Substitutions in an antibody Fv against a putative pterin-4-alpha-carbinolamine dehydratase

The target is a putative pterin-4-alpha-carbinolamine dehydratase from Planctomycetota.

Target sequence: MAKKPTRPAAGSGPSKAAAAPSAPTSAGGNHAPVISDAEIETRLTTMPEWGHVGEALQRTFIFPDFVKAMTFVDRVAEEAEKAQHHPDILIRYNKVTMTLSTHDSGGITQKDFDLAQAMDRLA

Starting Fv, numbered sequentially along each chain: VH: QVQLVQSGAEVKKPGASVKVSCKASGYTFTERPMNWMRQAPGQGLEWMGWILLSKGKPTYADKFQGRVTFTLDTSISTAYMELSRLRSDDTAVYYCARLPLGKEAKYYWGQGTLVTVSS VL: DVVMTQSPLSLPVTLGQPASISCRSSQSLLASNGFNALHWYLQKPGQSPQLLIYLASKRESGVPDRFSGSGSGTDFTLKISRVEAEDVGVYYCMQFLQTPFTFGQGTKLEIK

Computed backbone of the complex, before any changes:
Amino acid sequence: MAKKPTRPAAGSGPSKAAAAPSAPTSAGGNHAPVISDAEIETRLTTMPEWGHVGEALQRTFIFPDFVKAMTFVDRVAEEAEKAQHHPDILIRYNKVTMTLSTHDSGGITQKDFDLAQAMDRLA
Amino acid sequence: QVQLVQSGAEVKKPGASVKVSCKASGYTFTERPMNWMRQAPGQGLEWMGWILLSKGKPTYADKFQGRVTFTLDTSISTAYMELSRLRSDDTAVYYCARLPLGKEAKYYWGQGTLVTVSS
Amino acid sequence: DVVMTQSPLSLPVTLGQPASISCRSSQSLLASNGFNALHWYLQKPGQSPQLLIYLASKRESGVPDRFSGSGSGTDFTLKISRVEAEDVGVYYCMQFLQTPFTFGQGTKLEIK
Repeated sequence: MAKKPTRPAAGSGPSKAAAAPSAPTSAGGNHAPVISDAEIETRLTTMPEWGHVGEALQRTFIFPDFVKAMTFVDRVAEEAEKAQHHPDILIRYNKVTMTLSTHDSGGITQKDFDLAQAMDRLA
Repeated sequence: QVQLVQSGAEVKKPGASVKVSCKASGYTFTERPMNWMRQAPGQGLEWMGWILLSKGKPTYADKFQGRVTFTLDTSISTAYMELSRLRSDDTAVYYCARLPLGKEAKYYWGQGTLVTVSS
Repeated sequence: DVVMTQSPLSLPVTLGQPASISCRSSQSLLASNGFNALHWYLQKPGQSPQLLIYLASKRESGVPDRFSGSGSGTDFTLKISRVEAEDVGVYYCMQFLQTPFTFGQGTKLEIK
């Protein structure tokens, strides 16, 4: 809700296996630590439909029709509000592109991965 | 069609360096890490590391740290692996590969580059 | 480093019979999202490795359904329900939960 949607990049994310997480790097005072690029790529090896695009995680979800797409968006909104962390959402008919980053931290954090996994469960 | 085409076989003496190229076609070169593996004759596979194509940022397996360098030329969609101070036990087929990420990724390995290190 | 152990290392099989290959990891490969960070590859003679099974149980596009993968955590199995002549080669499991990514020793499947 706080960010405008970003067009998804086509293609797949990295194929590297997840390593044991490195300690995330804190970008600011009370903000979640930024996860290193190497750790991001490793984690994405088990998140098959997410990509690392710029400084964000991105996935396009496809539904049978617009009503089902909007139902998914509403469910994501509930999870985002509970988490106090919100995606950029781009809706094109039956396709919903979710873009996740943590602007206050200046990168990708565990909050982005948690919400991405929640979205995968809701799809 | 995604393809990874590697440079040809090389014969080197101990102490020399070798630089293997891997040219990508049929996909956006910067989308994913390029992995490097090797396989000694009659042996199993060994991961050497990867380079993050979007940022040119390499990660090396500890075994190769200090001897291997991964680089890119994005203008010709080509990744490079250079291994220095070669020893006879560096004789192997060297592969570049894009490892799979879910059902949307095509899994591609280069054809391999035989590097022979002999006195 | 995560150690990957395959068994058997040599697997002679009669055409048309089933085959089973075990892969064990020195630590769990189960990621927080419930997927196992393990792939199965086949390297046919003179070829580059080709992916058969990804994320422990998912068949790659174009792989015949006689191939299946199962298991979770530290124990994984690749099964071939009916071995065909084209299945000859060396089978590898690979973990990609953490760097360095590591492979099993390989299982050489041969027709006897």

Every structure and outcome here comes from computation, with no assay behind it.

Trial 1 combines heavy-chain L52K with light-chain Q95F. L52 rests against target D37 and E41, while Q95 has no stable contact. The variant scores far below the starting design, which remains the current lead. No reliable pose emerges. Losing the leucine's packing may cost more than a lysine gains near these acids, but the two substitutions cannot be separated.

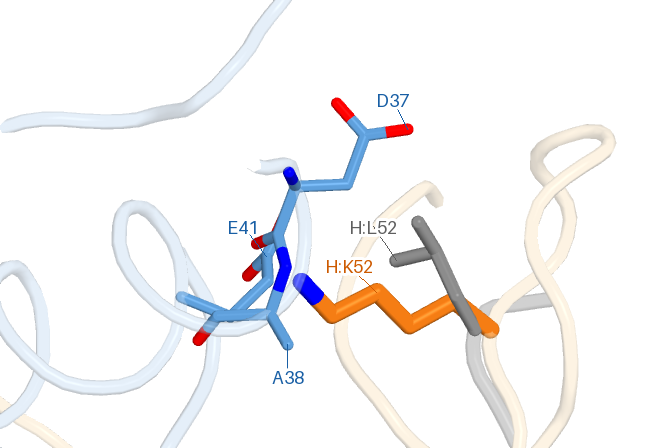
Heavy-chain L52K laid onto the earlier pose, with the old side chain gray, the new one orange, and target D37, A38 and E41 blue. In every panel, a dashed line is a polar contact in that particular model; some don't hold up in repeat predictions, and the text doesn't count them.

Trial 2 pairs heavy-chain P100Q with light-chain F96A. P100 has no lasting contact, and F96 lies against target T45. The predicted effect is positive, and the pair is carried forward. The pose shifts, and A96 keeps the T45 packing while adding a hydrogen bond from its own backbone; Q100 finds no steady partner. Removing the ring may let the loop approach the target helix, though either substitution could be responsible.

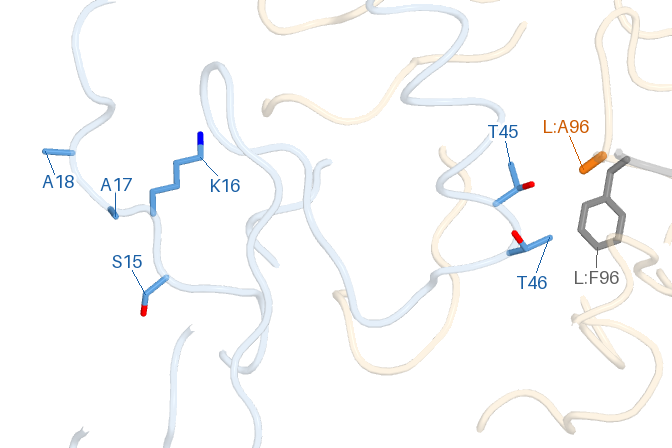
Light-chain F96A with target T45, T46 and S15 through A18.

Trial 3 tests heavy-chain G26I and light-chain F35Y. Only F35 touches the target, at T46. The variant scores level with the current lead and is set aside. Y35 merely grazes T46 in a shifted pose, while heavy-chain K103 meets target E49, so small losses and gains may cancel.

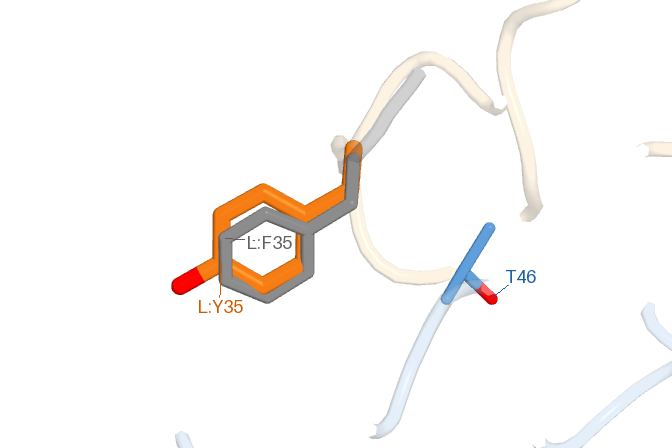
Light-chain F35Y beside target T46.

Trial 4 makes heavy-chain A97W, at a position without stable target contact. The predicted effect is neutral, and the current lead stays. W97 gains no partner, but the pose moves, and heavy-chain E31, R32 and L99 reach target H52, L44 and P48 respectively. Added contacts alone evidently do not ensure a better prediction.

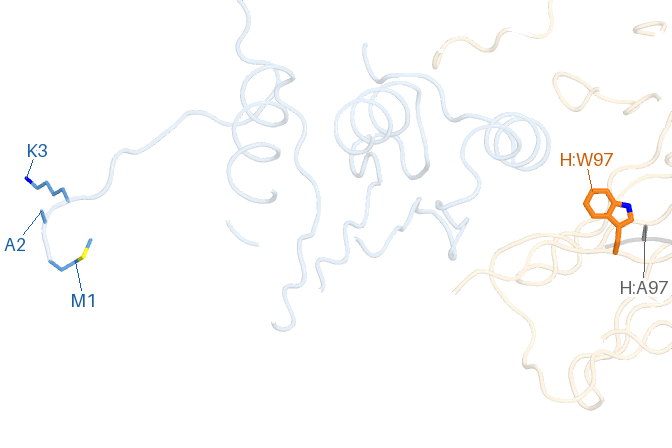
Heavy-chain A97W with target M1, A2 and K3.

Trial 5 introduces heavy-chain M34Y/K103Q. Neither residue holds the target in the current lead, although K103 forms a salt bridge with target E49 in the starting design. The pair is computed to be unfavorable and is dropped. Neither new residue engages the target. As the pose shifts, heavy-chain W50 leaves target A38 and light-chain N33 gains a hydrogen bond to target T46, which does not clearly explain the decline.

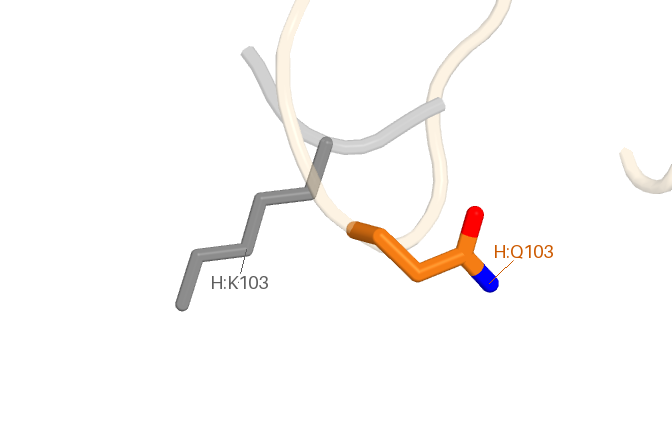
Heavy-chain K103Q, with no target residue near enough to draw.

Trial 6, heavy-chain R98N/Y107N, replaces two residues that lack steady contacts. Predicted affinity is essentially unchanged, and the pair is not kept. The pose shifts, but neither asparagine engages the target, suggesting that these positions contribute little directly.

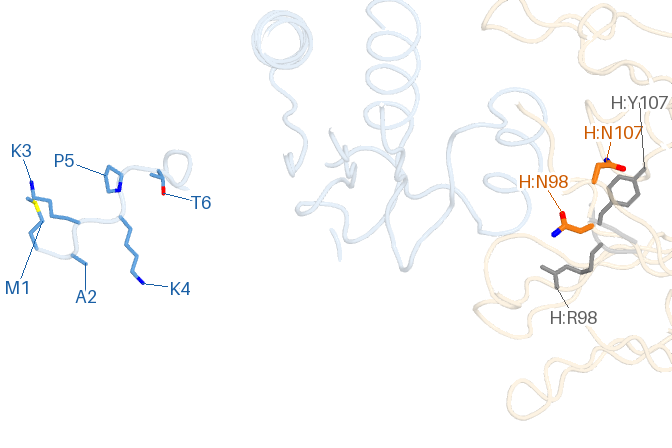
Heavy-chain R98N/Y107N with target M1 through T6.

Trial 7 makes heavy-chain L52F, changing the leucine that sits against target D37 and E41. It is expected to reduce affinity, so leucine stays. F52 keeps both contacts and adds target A38, but heavy-chain W50 loses target T42 and heavy-chain K57 loses its salt bridge to D37. The larger ring probably pushes its neighbors off the helix.

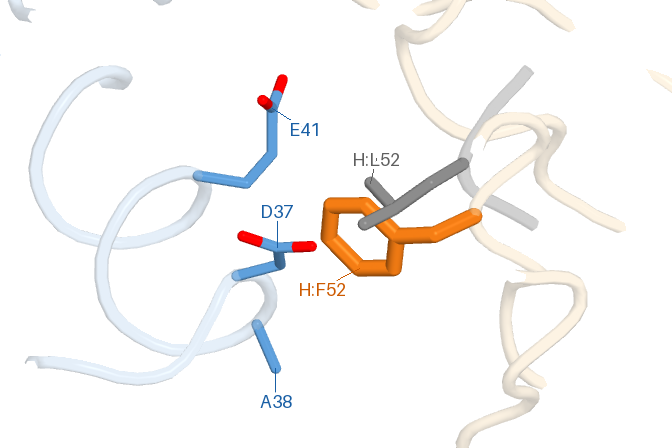
Heavy-chain L52F with target D37, A38 and E41.

Trial 8 applies heavy-chain E104F/A105L/Y107L to CDR-H3 residues with no stable target contacts. The predicted effect is strongly negative, and the current lead stands. The variant cannot be placed with confidence, so contacts offer no explanation. The hydrophobic replacements may together alter the shape of the loop.

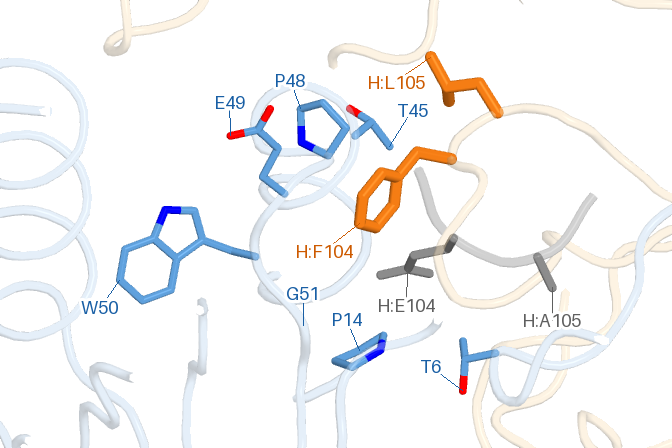
Heavy-chain E104F/A105L laid onto the earlier pose, with target residues including T45, P48, E49 and W50.

Trial 9 tests heavy-chain F29H/R98Y/A105W, again at positions without lasting contacts. It scores about the same as the current lead and is not adopted. In a shifted pose, W105 lies against target P48, heavy-chain E31 reaches target G51 and H52, and heavy-chain R32 bonds to the backbone of target L44. Heavy-chain W50 loses target A38, which may offset these gains.

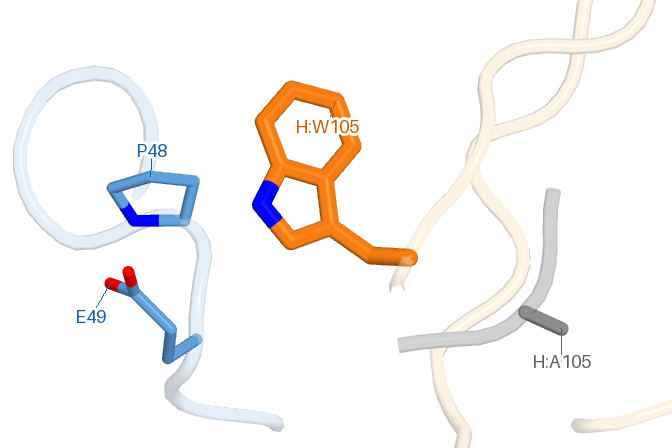
Heavy-chain A105W near target P48 and E49, with the old binder laid onto the new pose.

Trial 10 makes heavy-chain L52I, at the leucine touching target D37 and E41. This substitution is expected to enhance affinity and enters the current lead. I52 keeps both contacts, and the pose adjusts so that heavy-chain K55 hydrogen-bonds to the backbone of target G54. Considered alongside phenylalanine and the less clear-cut lysine, this suggests a preference for a medium-sized aliphatic side chain, with isoleucine's branching seating the loop better.

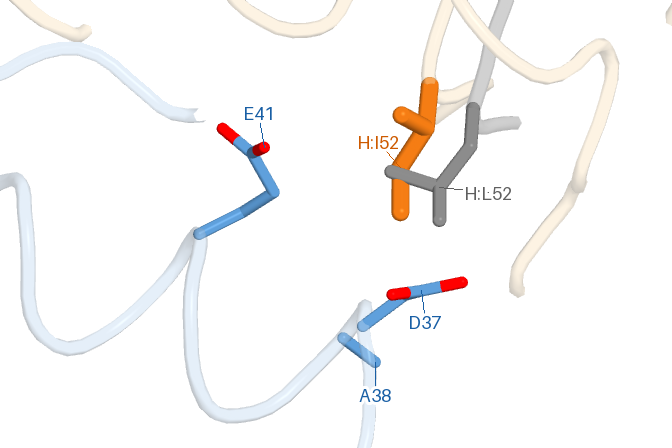
Heavy-chain L52I with target D37, A38 and E41.

Trial 11 is light-chain S32R. The serine hydrogen-bonds to target Q117 through both backbone and side chain. The change is computed to be neutral and is not kept. R32 only brushes target Q110 and Q117, while light-chain L55 gains contact with target T45. The serine's bonds therefore appear dispensable or easily compensated.

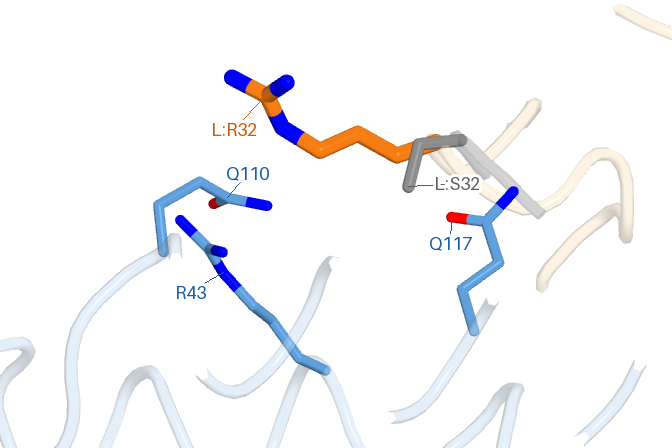
Light-chain S32R with target R43, Q110 and Q117.

Trial 12 joins heavy-chain W50K/T59F to light-chain A37L. W50 spans target A38, E41 and T42; T59 lightly touches A38, and A37 skims target T45 and T46. The variant scores far below the current lead and is discarded. It has no dependable pose. Losing the broad tryptophan ring from the helix is a plausible cause, but crowding by the other two substitutions could contribute.

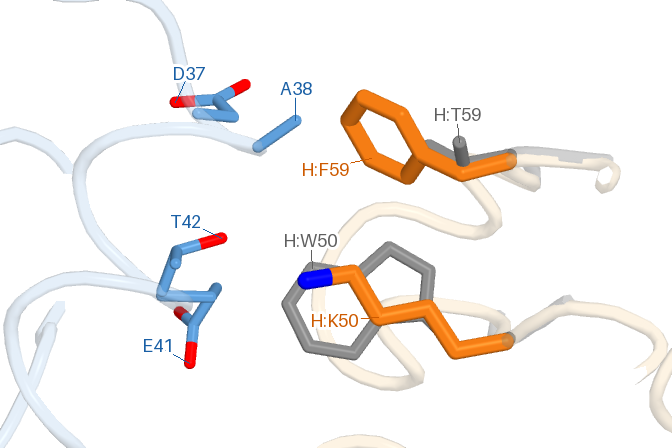
Heavy-chain W50K/T59F laid onto the earlier pose, with target D37, A38, E41 and T42.

Trial 13 combines heavy-chain K55D/L101Y with light-chain S32N. K55 forms salt bridges with target D37 and E55 and hydrogen bonds with target H52 and G54. L101 covers target P48, and S32 bonds to target Q117. The set is computed to be strongly unfavorable and is rejected. D55 puts a negative charge beside D37, Y101 makes only glancing contact, and N32 keeps just the backbone bond. Heavy-chain K57 also loses D37, and heavy-chain Q100 loses the target T45 contact it has in the current lead. Charge repulsion is a likely contributor, though it is not tested alone.

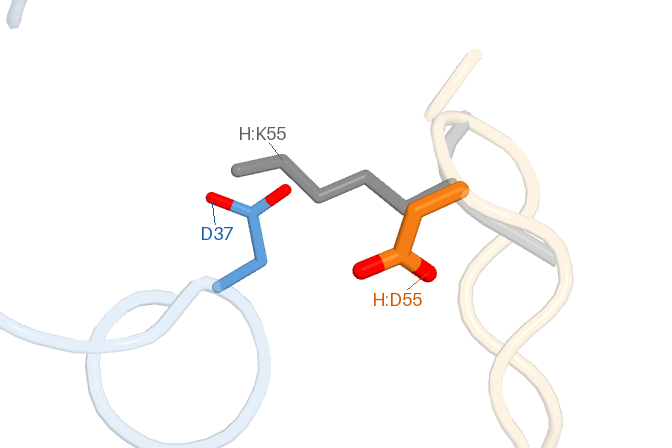
Heavy-chain K55D near target D37, with the old binder laid onto the new pose.

Trial 14 pairs heavy-chain R32Y with light-chain L55Y. R32 lies on target L44 and bonds to the backbone of target P48 and W50, while L55 touches target T46. The predicted effect is negative, and the current lead is retained. Y32 has no steady contact, whereas Y55 keeps T46 and adds P48 and a bond to the backbone of target T45. As the pose shifts, heavy-chain Q100 and L101 lose T45 and P48. Tyrosine probably cannot replace arginine's reach to backbone carbonyls, although Y55 may also displace CDR-H3.

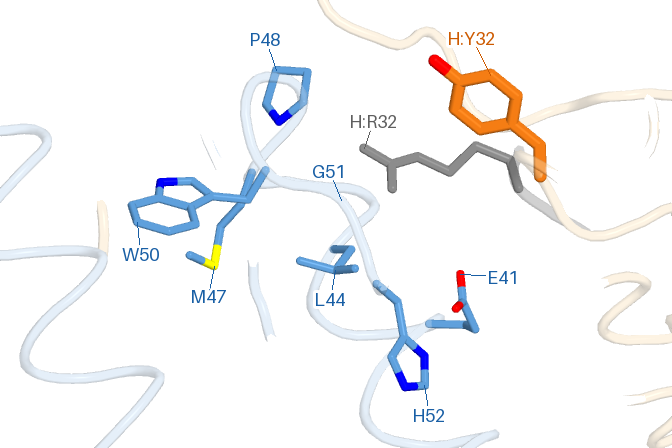
Heavy-chain R32Y with target residues including L44, P48 and W50.

Trial 15 makes light-chain S32A/F35K/A96N, at residues touching target Q117, T46 and T45 respectively. The variant scores above the current lead and replaces it. A32 gives up the hydrogen bonds to Q117, K35 still lies against T46, and N96 preserves the packing and backbone bond to T45. Light-chain L55 loses T46. These contacts do not explain the gain, and no single substitution can be credited.

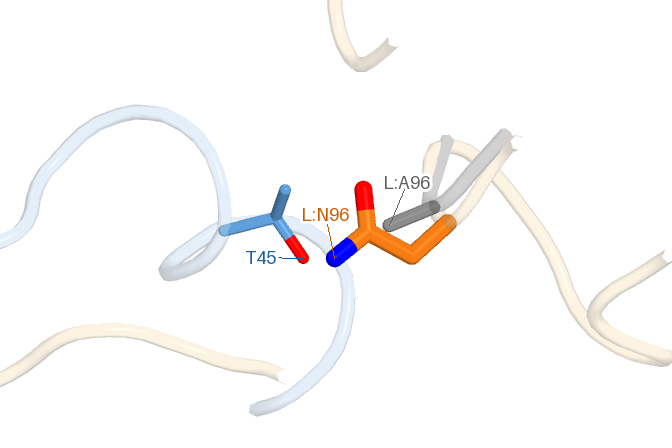
Light-chain A96N beside target T45.

Trial 16 tests heavy-chain G102R with light-chain N33G. G102 grazes target P48, while N33 bonds to the backbone of target T46 and rests against target Q117. The pair is expected to reduce affinity sharply and is dropped. R102 gains a salt bridge to target E49, but G33 loses the T46 bond. In the shifted pose, heavy-chain L99 and E104 gain contacts while heavy-chain R32 and W50 lose some. The asparagine may anchor the pose, or the new arginine may pull it out of register.

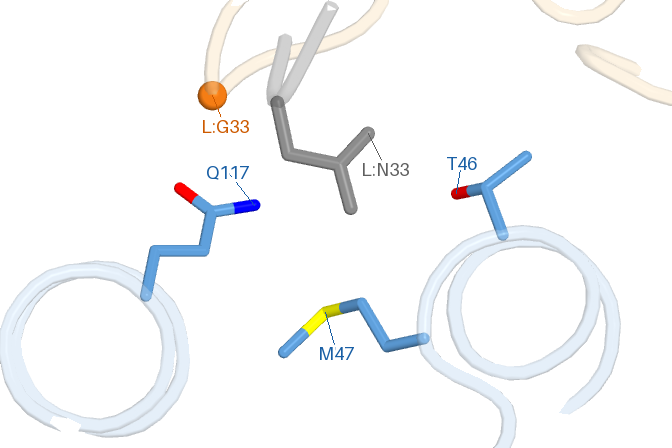
Light-chain N33G with target T46, M47 and Q117.

The best design overall comes from trial 15 and carries heavy-chain L52I/P100Q and light-chain S32A/F35K/F96N relative to the start. It scores far above the starting design, and its interface is predicted with confidence.

Final Fv: VH: QVQLVQSGAEVKKPGASVKVSCKASGYTFTERPMNWMRQAPGQGLEWMGWIILSKGKPTYADKFQGRVTFTLDTSISTAYMELSRLRSDDTAVYYCARLQLGKEAKYYWGQGTLVTVSS VL: DVVMTQSPLSLPVTLGQPASISCRSSQSLLAANGKNALHWYLQKPGQSPQLLIYLASKRESGVPDRFSGSGSGTDFTLKISRVEAEDVGVYYCMQNLQTPFTFGQGTKLEIK

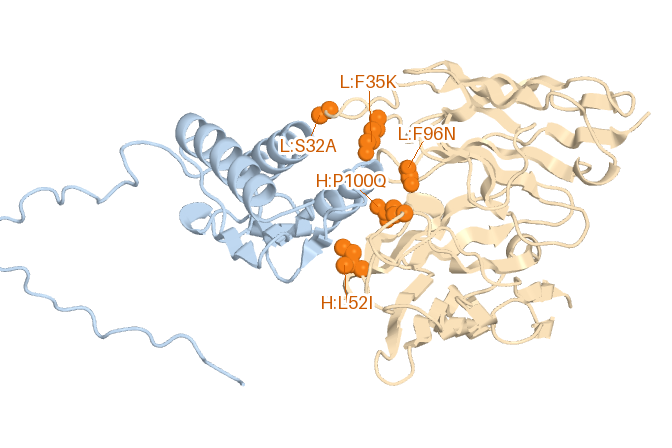
The final complex, with the target pale blue, the binder pale orange and side chains that differ from the start as orange spheres.

The predictions favor a binder that covers the target helix from D37 to T46 and the loop after it. At the acidic end, they favor the broad ring of heavy-chain W50, the compact packing of heavy-chain P33 and I52, and positive charge at heavy-chain K55 and K57. Around target T45 and T46, they favor hydrogen bonds from heavy-chain Q100, light-chain N33 and the backbone of light-chain 96, where alanine and asparagine both appear in improved designs. Light-chain A31 and K35 supply packing there. In the following loop, heavy-chain R32 bonds to the target backbone and aliphatic heavy-chain L101 covers target P48.

The clearest thing to avoid is phenylalanine at heavy-chain 52. Combined substitutions also argue against an acid at heavy-chain 55, the loss of heavy-chain R32, heavy-chain W50 or light-chain N33, and several hydrophobic replacements at once late in CDR-H3. The predictions favor preserving this network over adding contacts at its edge.